# Fitting a nanobody to a STAS domain

An exposed patch of leucine, isoleucine, valine and phenylalanine poses an awkward chemical problem when polar side chains run along its edge. A binder has to cover the greasy surface without stripping water from polar groups that get nothing in return. The site here, a largely helical face of a STAS domain-containing protein from an unclassified Streptomyces, had just this mixture.

Target sequence: MSHHEPRRDDASPLPVLAPAGDLDHDSLDPWRTAIDDAVTTHGGLVLDAGGITFADSAFLQVVIATHHAADLRIAALPPGVRRLFAVVGVDTFLNLYATVDDALAAPPSA

Starting nanobody: QVQLVESGGGSVQPGESLRLSCQASGRNILILTAAWYRQAPGKQRELVARINLAGNTEYGDSAWGRFTISRDNTRNTVYLQMTSLNVEDTAVYYCNGAILRFGPDEEIDDYWGRGTQVTVSS

Computed backbone of the complex, before any changes:
Amino acid sequence: MSHHEPRRDDASPLPVLAPAGDLDHDSLDPWRTAIDDAVTTHGGLVLDAGGITFADSAFLQVVIATHHAADLRIAALPPGVRRLFAVVGVDTFLNLYATVDDALAAPPSA
Amino acid sequence: QVQLVESGGGSVQPGESLRLSCQASGRNILILTAAWYRQAPGKQRELVARINLAGNTEYGDSAWGRFTISRDNTRNTVYLQMTSLNVEDTAVYYCNGAILRFGPDEEIDDYWGRGTQVTVSS
Repeated sequence: MSHHEPRRDDASPLPVLAPAGDLDHDSLDPWRTAIDDAVTTHGGLVLDAGGITFADSAFLQVVIATHHAADLRIAALPPGVRRLFAVVGVDTFLNLYATVDDALAAPPSA
Repeated sequence: QVQLVESGGGSVQPGESLRLSCQASGRNILILTAAWYRQAPGKQRELVARINLAGNTEYGDSAWGRFTISRDNTRNTVYLQMTSLNVEDTAVYYCNGAILRFGPDEEIDDYWGRGTQVTVSS
């Protein structure tokens, strides 16, 4: 009998998605699709936020929904986006990391 | 420009259920914290349930175990599922929310709906 059962999730790193520029109602759809694919395939993702210049309610809604549905890790928040997160209060429950490497090294939170 | 609109109130008999909805209208907004309050004739307005962005909930003494607050952020809507209603639940139910509006600067303001009547009578 075959013992061909490879390990899953334990050996596979989370995908890293790196959106850049303004993330708003007009620009977010490709990233929604990429995030949904990552959640379906890997159960989570690292979002490299280092290139984000602006975010609005659409981005926040996606981040909050993804956090509740999967292992979402957010790295390298620019100061302006970090300030927005603090004003909204999402920084008290989202999984934030200084760098992508830190996010990839972290254990699963759920 | 931003409004909270309640719906789902009505008249029911003791033991029945109702689901209240509260929708925030407006462009580029996010409900941060939302709550249901109620006021019966001659009584002070009281908290029924509160929910924050993380999904953490708080219930008033009269609601605990019977009512459930929930939210759908993609629709900017908050719900109150009420079960096992009794005559003492008769009141006007108000939606309240702290709402973030995006613009040149972020602004957070407190909003109240006009209320929806719930009447429980045999």

Every structure and binding effect described here was computed, not measured. A script chose the mutations and applied them to the best design so far, the incumbent. Residues are numbered sequentially along each chain, not by an antibody scheme, and the nanobody's binding loops are called CDR1, CDR2 and CDR3.

## Tryptophan in place of Phe102, glycine in place of Glu106

In the binder's CDR3, Phe102 lay against the target's Asp56, Ser57, Leu60 and Leu84, while Glu106 touched Leu84 and formed a salt bridge with Arg83. Against the starting design, predicted binding with tryptophan and glycine was weaker. No reliable pose emerged to show whether the larger ring or the lost side chain was responsible.

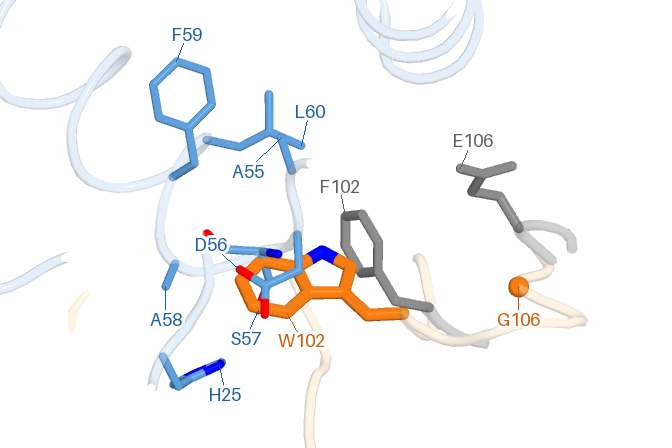
Tryptophan (orange) in place of Phe102 (gray), overlaid on the earlier pose, with target residues including Asp56, Ser57 and Leu60 in blue. These views use one predicted model apiece and draw its polar contacts as dashes; the text follows the consensus of the predictions, so the two can differ.

## Leucine in place of Glu106

This mutation exchanged the binder's charged partner for target Arg83, also a neighbor of Leu84, for a hydrocarbon. With leucine, the binder was predicted to hold the target more firmly, and this design became the incumbent. Leu106 gave up the salt bridge but rested on the target's Leu84 and Val87. Covering those side chains was probably worth more than an ion pair competing with water.

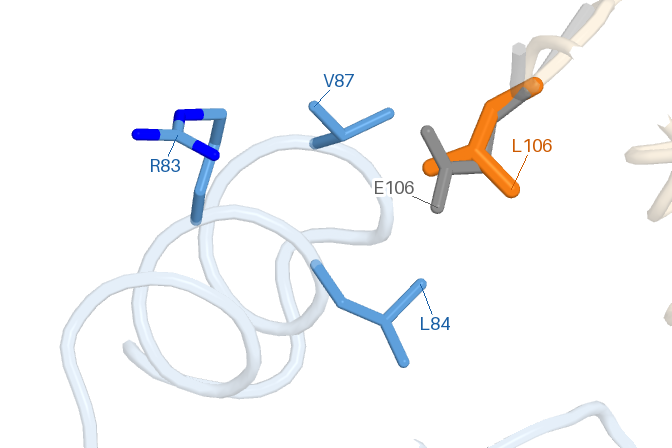
Leucine in place of Glu106, beside target Arg83, Leu84 and Val87.

## Arginine in place of Ala54, phenylalanine in place of Leu100

Ala54 in CDR2 sat against the target's Phe93, and Leu100 in CDR3 grazed its Val88. With both enlarged, predicted binding moved sharply downward. The complex could not be modelled with confidence; crowding at either position was a possible cause.

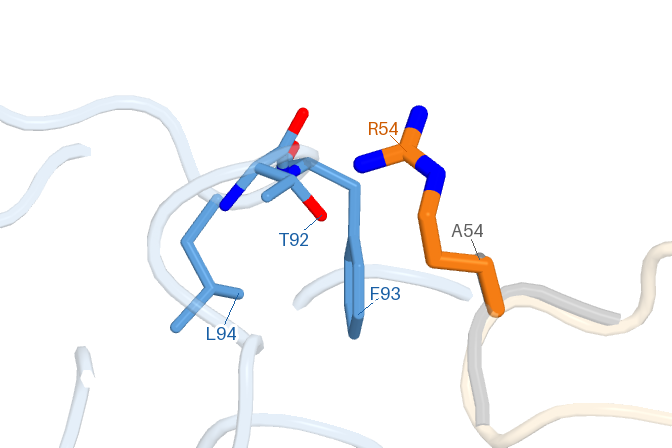
Arginine in place of Ala54, overlaid on the earlier pose near target Thr92, Phe93 and Leu94.

## Leucine in place of Gly55

Gly55 in CDR2 had no side chain and no consistent contact with the target. Compared with the incumbent, the leucine design was predicted to bind far more strongly, and it was carried forward. Leu55 reached the target's His68, probably burying ring surface that glycine had left uncovered.

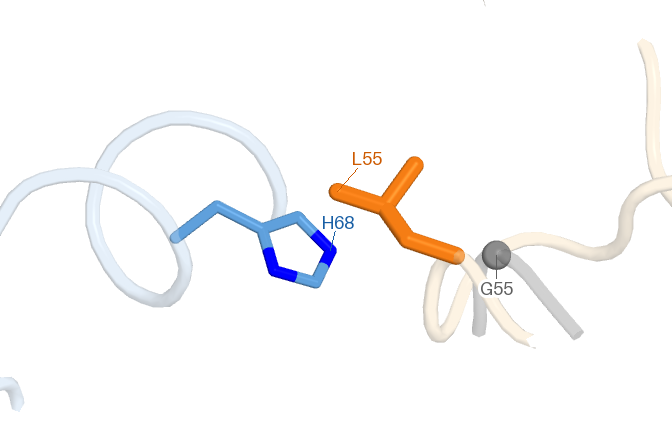
Leucine in place of Gly55, next to target His68.

## Lysine in place of Ile29, threonine in place of Leu53

Ile29 in CDR1 made a backbone hydrogen bond to the target's Gln61. Leu53 in CDR2 made one to His68 and nestled against Ile64 and Phe93. With lysine and threonine, the binder was expected to hold the target much less firmly. Its position was too uncertain to reveal new contacts or single out either mutation.

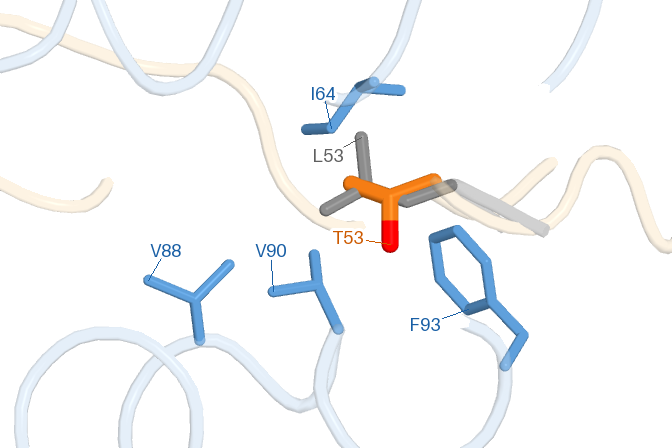
Threonine in place of Leu53, with target Ile64, Val88, Val90 and Phe93.

## Glutamate in place of Leu55

Here a negative charge went where the binder's Leu55 met the target's His68. The predicted direction for binding was downward. Glu55 still lay against the histidine, so contact alone did not explain the difference. A carboxylate is costly to pull out of water, which may have made it the poorer cover.

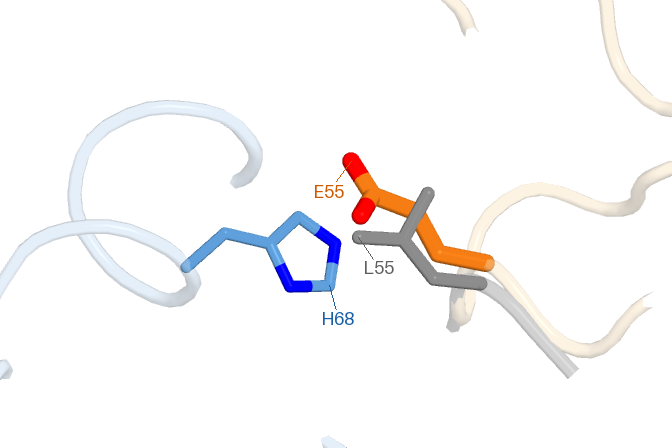
Glutamate in place of Leu55, next to target His68.

## Asparagine in place of Phe102

A small amide replaced the CDR3 ring that spanned the target's Asp56, Ser57, Leu60 and Leu84. Predicted binding was about equivalent to that of the incumbent, which stayed.

Asn102 lost both leucine contacts but hydrogen-bonded to Asp56 and Ser57. Nearby, the binder's Leu100 reached Ser57, while its Asn28 left Asp56 and exchanged its hydrogen bonds to Ser57 for one from its own backbone. At this polar edge, hydrogen bonding apparently made up for lost packing.

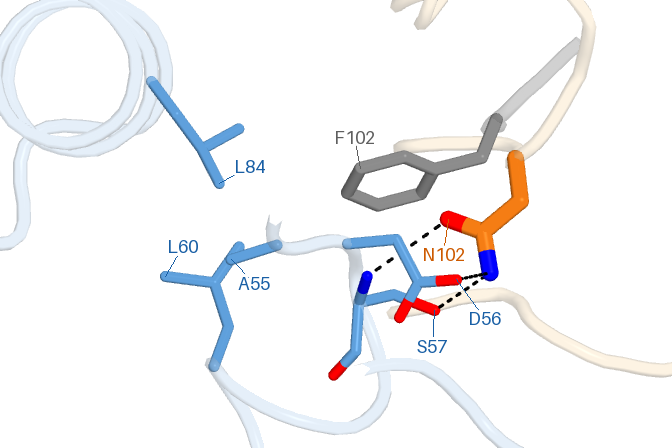
Asparagine in place of Phe102, with target Asp56, Ser57, Leu60 and Leu84.

## Serine in place of Ile29, tyrosine in place of Leu53

The binder's Ile29, whose backbone bonded to target Gln61, became smaller, and its Leu53, against target Ile64, His68 and Phe93, became aromatic. With this pair, the computed hold on the target was much less firm. There was no trustworthy pose, so an overlarge tyrosine remained only one possible explanation.

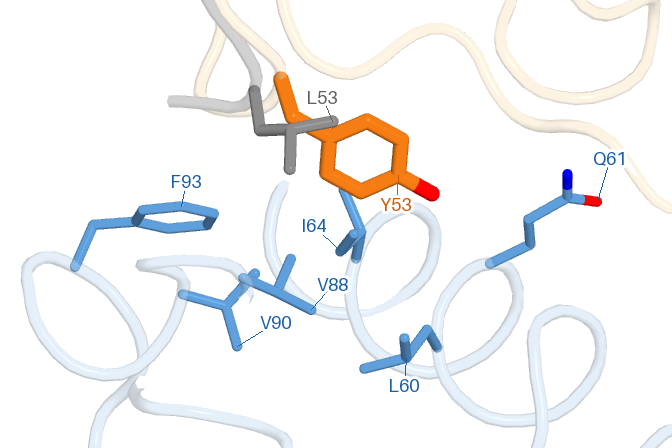
Tyrosine in place of Leu53, overlaid on the earlier pose near target Gln61, Ile64, Val88 and Phe93.

## Methionine in place of Leu53, valine in place of Leu106

Both binder leucines covered hydrophobic target residues: Ile64 and Phe93 for Leu53, Leu84 and Val87 for Leu106. Predicted binding showed no clear movement, and the incumbent remained. Met53 extended its reach to the target's Val88 and Val90, while Val106 lost steady contact. The binder's Asn28 also gained a hydrogen bond to Asp56, and its Leu100 settled on Val88. Gains and losses may have cancelled.

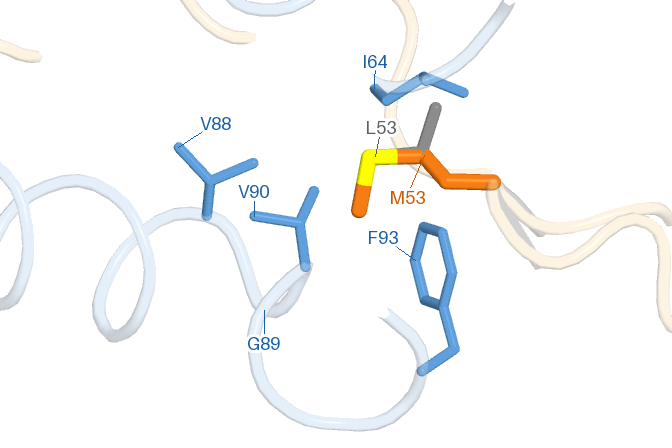
Methionine in place of Leu53, with target Ile64, Val88, Val90 and Phe93.

## Leucine in place of Ala54

The binder's Ala54 met the target's Phe93 with only a methyl group for a side chain. Relative to the incumbent, predicted binding with leucine was far weaker. No dependable pose was found, but the result suggested little spare room here, consistent with the earlier arginine design.

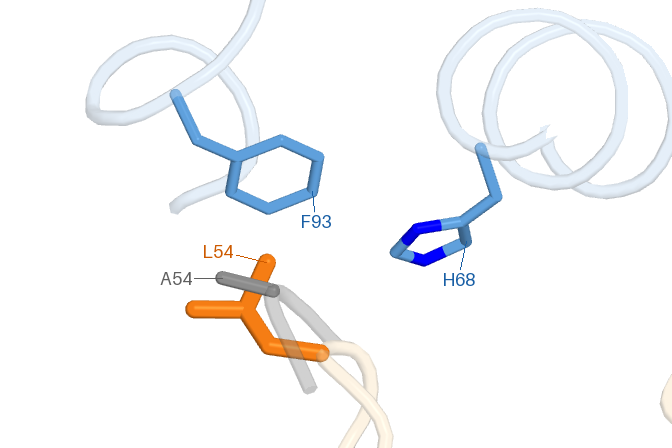
Leucine in place of Ala54, near target His68 and Phe93.

## Phenylalanine in place of Leu55, glycine in place of Phe102

This design added a ring where CDR2 touched the target's His68 and removed the CDR3 ring lying across its Asp56, Ser57, Leu60 and Leu84. With these mutations, the binder was predicted to grip far less firmly. It could not be placed reliably. Glycine offered neither phenylalanine's packing nor asparagine's side-chain hydrogen bonds, although Phe55 could also have been at fault.

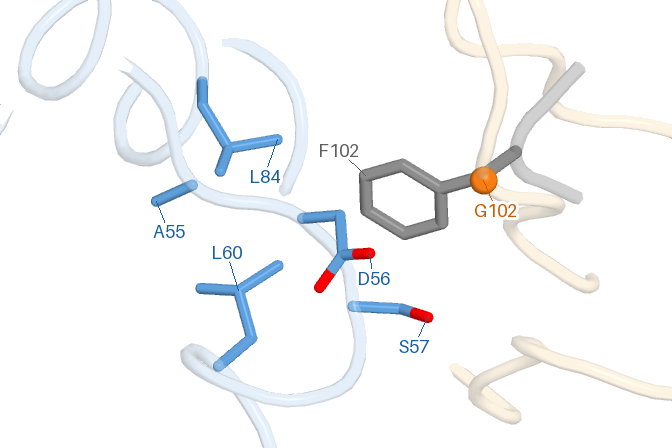
Glycine in place of Phe102, with target Asp56, Ser57, Leu60 and Leu84.

## Valine in place of both Leu30 and Leu53

Leu30 in CDR1 touched the target's Leu60, and Leu53 in CDR2 its Ile64 and Phe93. Shortening both sent predicted binding downward. Val30 kept Leu60 and added Ser57, and the binder's Leu32 met Val88. Val53 kept Phe93 and the backbone bond to His68 but no longer reached Ile64, a plausible cause that was not tested alone.

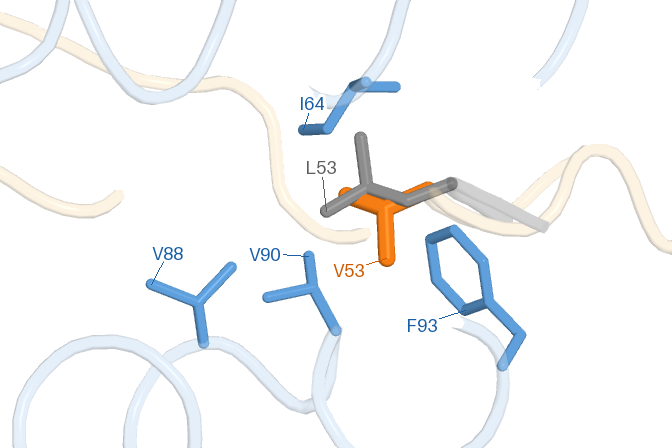
Valine in place of Leu53, with target Ile64, Val88, Val90 and Phe93.

## Aspartate in place of Asn52, isoleucine in place of Leu106

Asn52 in CDR2 had no lasting target contact, while Leu106 in CDR3 covered the target's Leu84 and Val87. Against the incumbent, predicted binding was stronger, and both mutations were kept. Asp52 made no steady contact either, Ile106 only brushed Leu84, and the binder's Leu100 closed onto Val88. These contacts did not readily explain the gain.

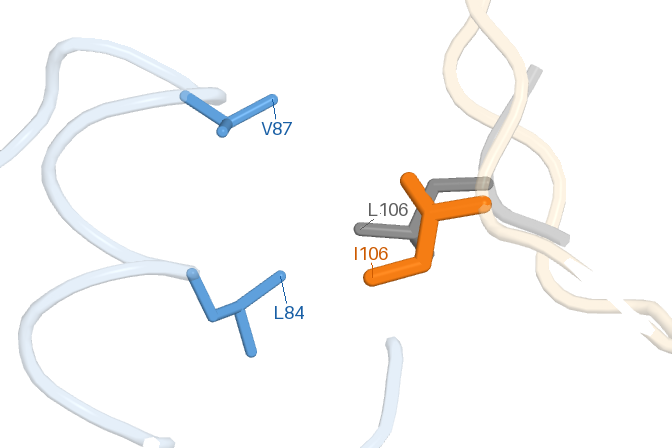
Isoleucine in place of Leu106, beside target Leu84 and Val87.

## Asparagine in place of Leu53, alanine in place of Leu100

The binder's Leu53 lay on target Ile64 and Phe93, and its Leu100 now lay on Val88. With asparagine and alanine, the binder was predicted to hold the target more firmly, giving a new incumbent.

Asn53 preserved leucine's contacts, including the backbone bond to His68, while Ala100 only skimmed Val88. The binder's Leu30 spread onto Gln61, Ile64 and Val88, and its framework residue Asn73 lost a backbone bond to Gln61. Smaller side chains may have let CDR1 settle closer, but neither mutation could be credited separately.

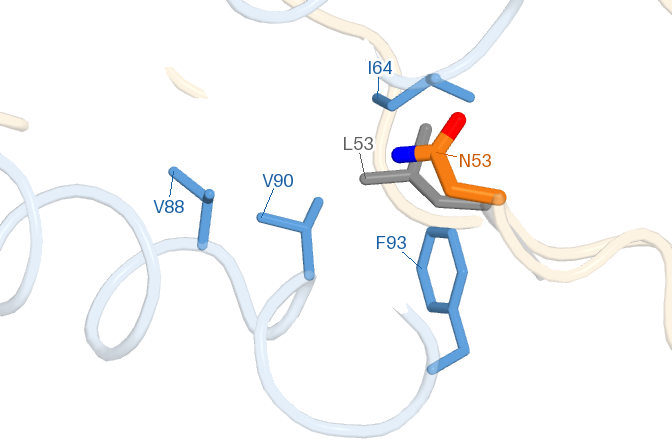
Asparagine in place of Leu53, with target Ile64, Val88, Val90 and Phe93.

## Serine in place of Leu55

A short, hydroxyl-bearing side chain replaced the binder leucine covering target His68. Predicted binding went steeply downward. Ser55 still touched the histidine and even hydrogen-bonded to it, but the binder's Leu30 and Leu32 both lost Val88. As with glutamate, a polar group seemed a poor substitute for leucine's nonpolar bulk.

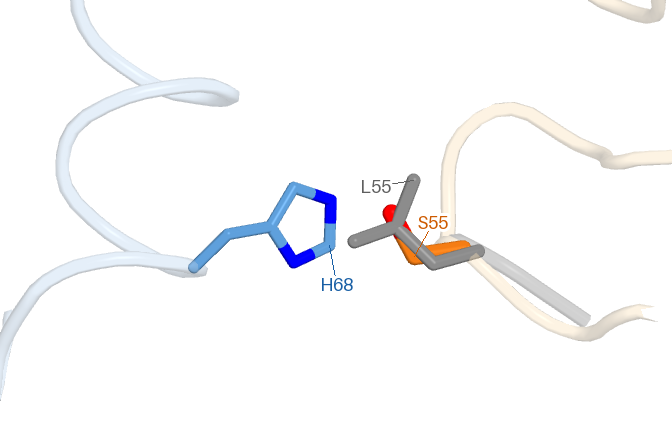
Serine in place of Leu55, next to target His68.

## Phenylalanine in place of Asn53

The binder's Asn53 touched target Ile64 and Phe93, with its backbone bonded to His68. Next to the incumbent, the phenylalanine design was computed to bind far more weakly. Phe53 kept His68 and Phe93 and added Val88, Gly89 and Val90, but lost Ile64. Target Val88 also gained the binder's Phe102 while losing its Leu30 and Leu32. The ring probably won its contacts by displacing CDR1.

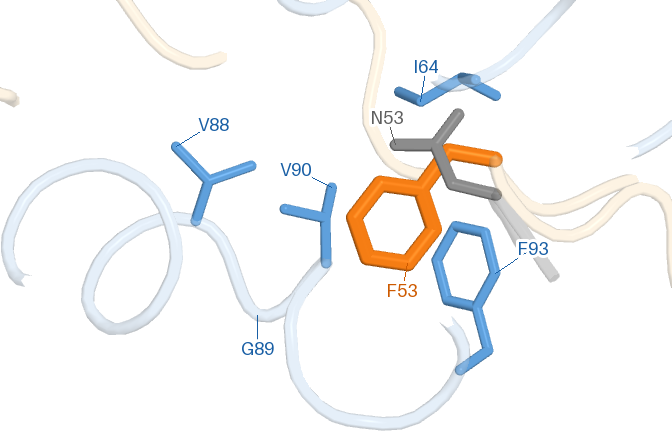
Phenylalanine in place of Asn53, with target Ile64, Val88, Gly89, Val90 and Phe93.

## Phenylalanine in place of Ile29

Ile29 in CDR1 engaged the target's Gln61 through a backbone hydrogen bond. With phenylalanine, the binder was predicted to hold on about as firmly, and the incumbent stayed. Phe29 bonded to Ser57 instead, again through its backbone, suggesting that neither side chain contributed much directly.

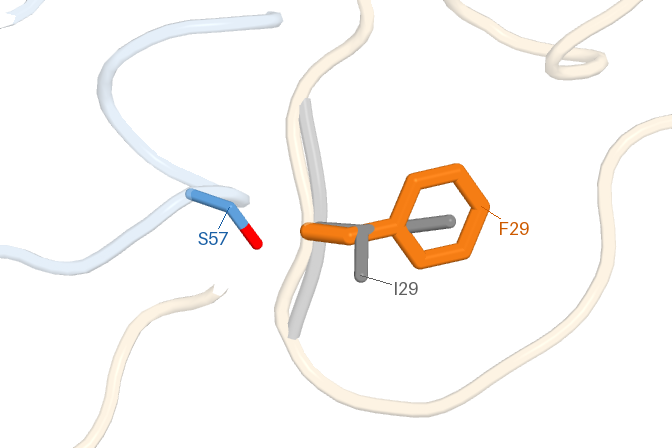
Phenylalanine in place of Ile29, near target Ser57.

## The resulting nanobody

The best design overall: QVQLVESGGGSVQPGESLRLSCQASGRNILILTAAWYRQAPGKQRELVARIDNALNTEYGDSAWGRFTISRDNTRNTVYLQMTSLNVEDTAVYYCNGAIARFGPDIEIDDYWGRGTQVTVSS

It carried aspartate in place of Asn52, asparagine in place of Leu53, leucine in place of Gly55, alanine in place of Leu100 and isoleucine in place of Glu106. Its predicted binding was far stronger than the starting nanobody's, and its interface was modelled with confidence. In that model, Ile106 rested on both Leu84 and Val87 of the target, and the framework's Asn76 hydrogen-bonded to Gln61.

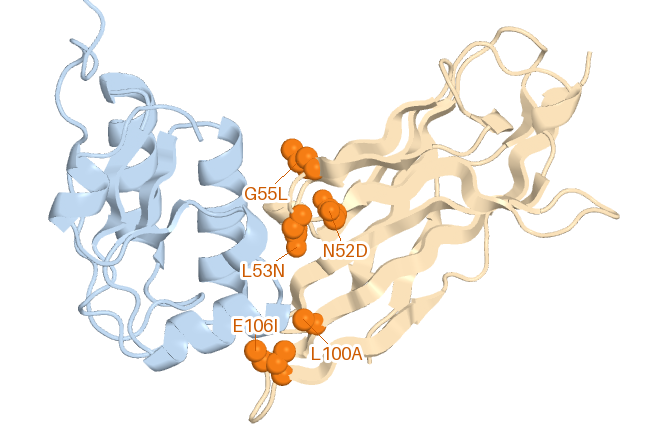
The whole complex, with the target in pale blue, the binder in pale orange and side chains changed from the start as orange spheres.

## What this target wants

The predictions favored nonpolar cover of moderate size: leucine at binder position 55 over target His68, and leucine or isoleucine at 106 beside Leu84 and Val87. In CDR1, Leu30 and Leu32 together covered the target's Leu60, Ile64 and Val88, while Asn28 hydrogen-bonded to Ser57. Binder position 102 accepted either phenylalanine's packing or asparagine's hydrogen bonds.

Near the target's Phe93, fit appeared to matter more than greasiness. The predictions favored a small alanine at binder position 54 and a side chain at 53 that reached Ile64, as leucine, methionine and asparagine did. Asn53 was favored together with Ala100, and Asp52 together with Ile106. The predictions argued against extra bulk at 54, an aromatic ring at 53, and serine or glutamate at 55, even when a mutation brought new contacts of its own.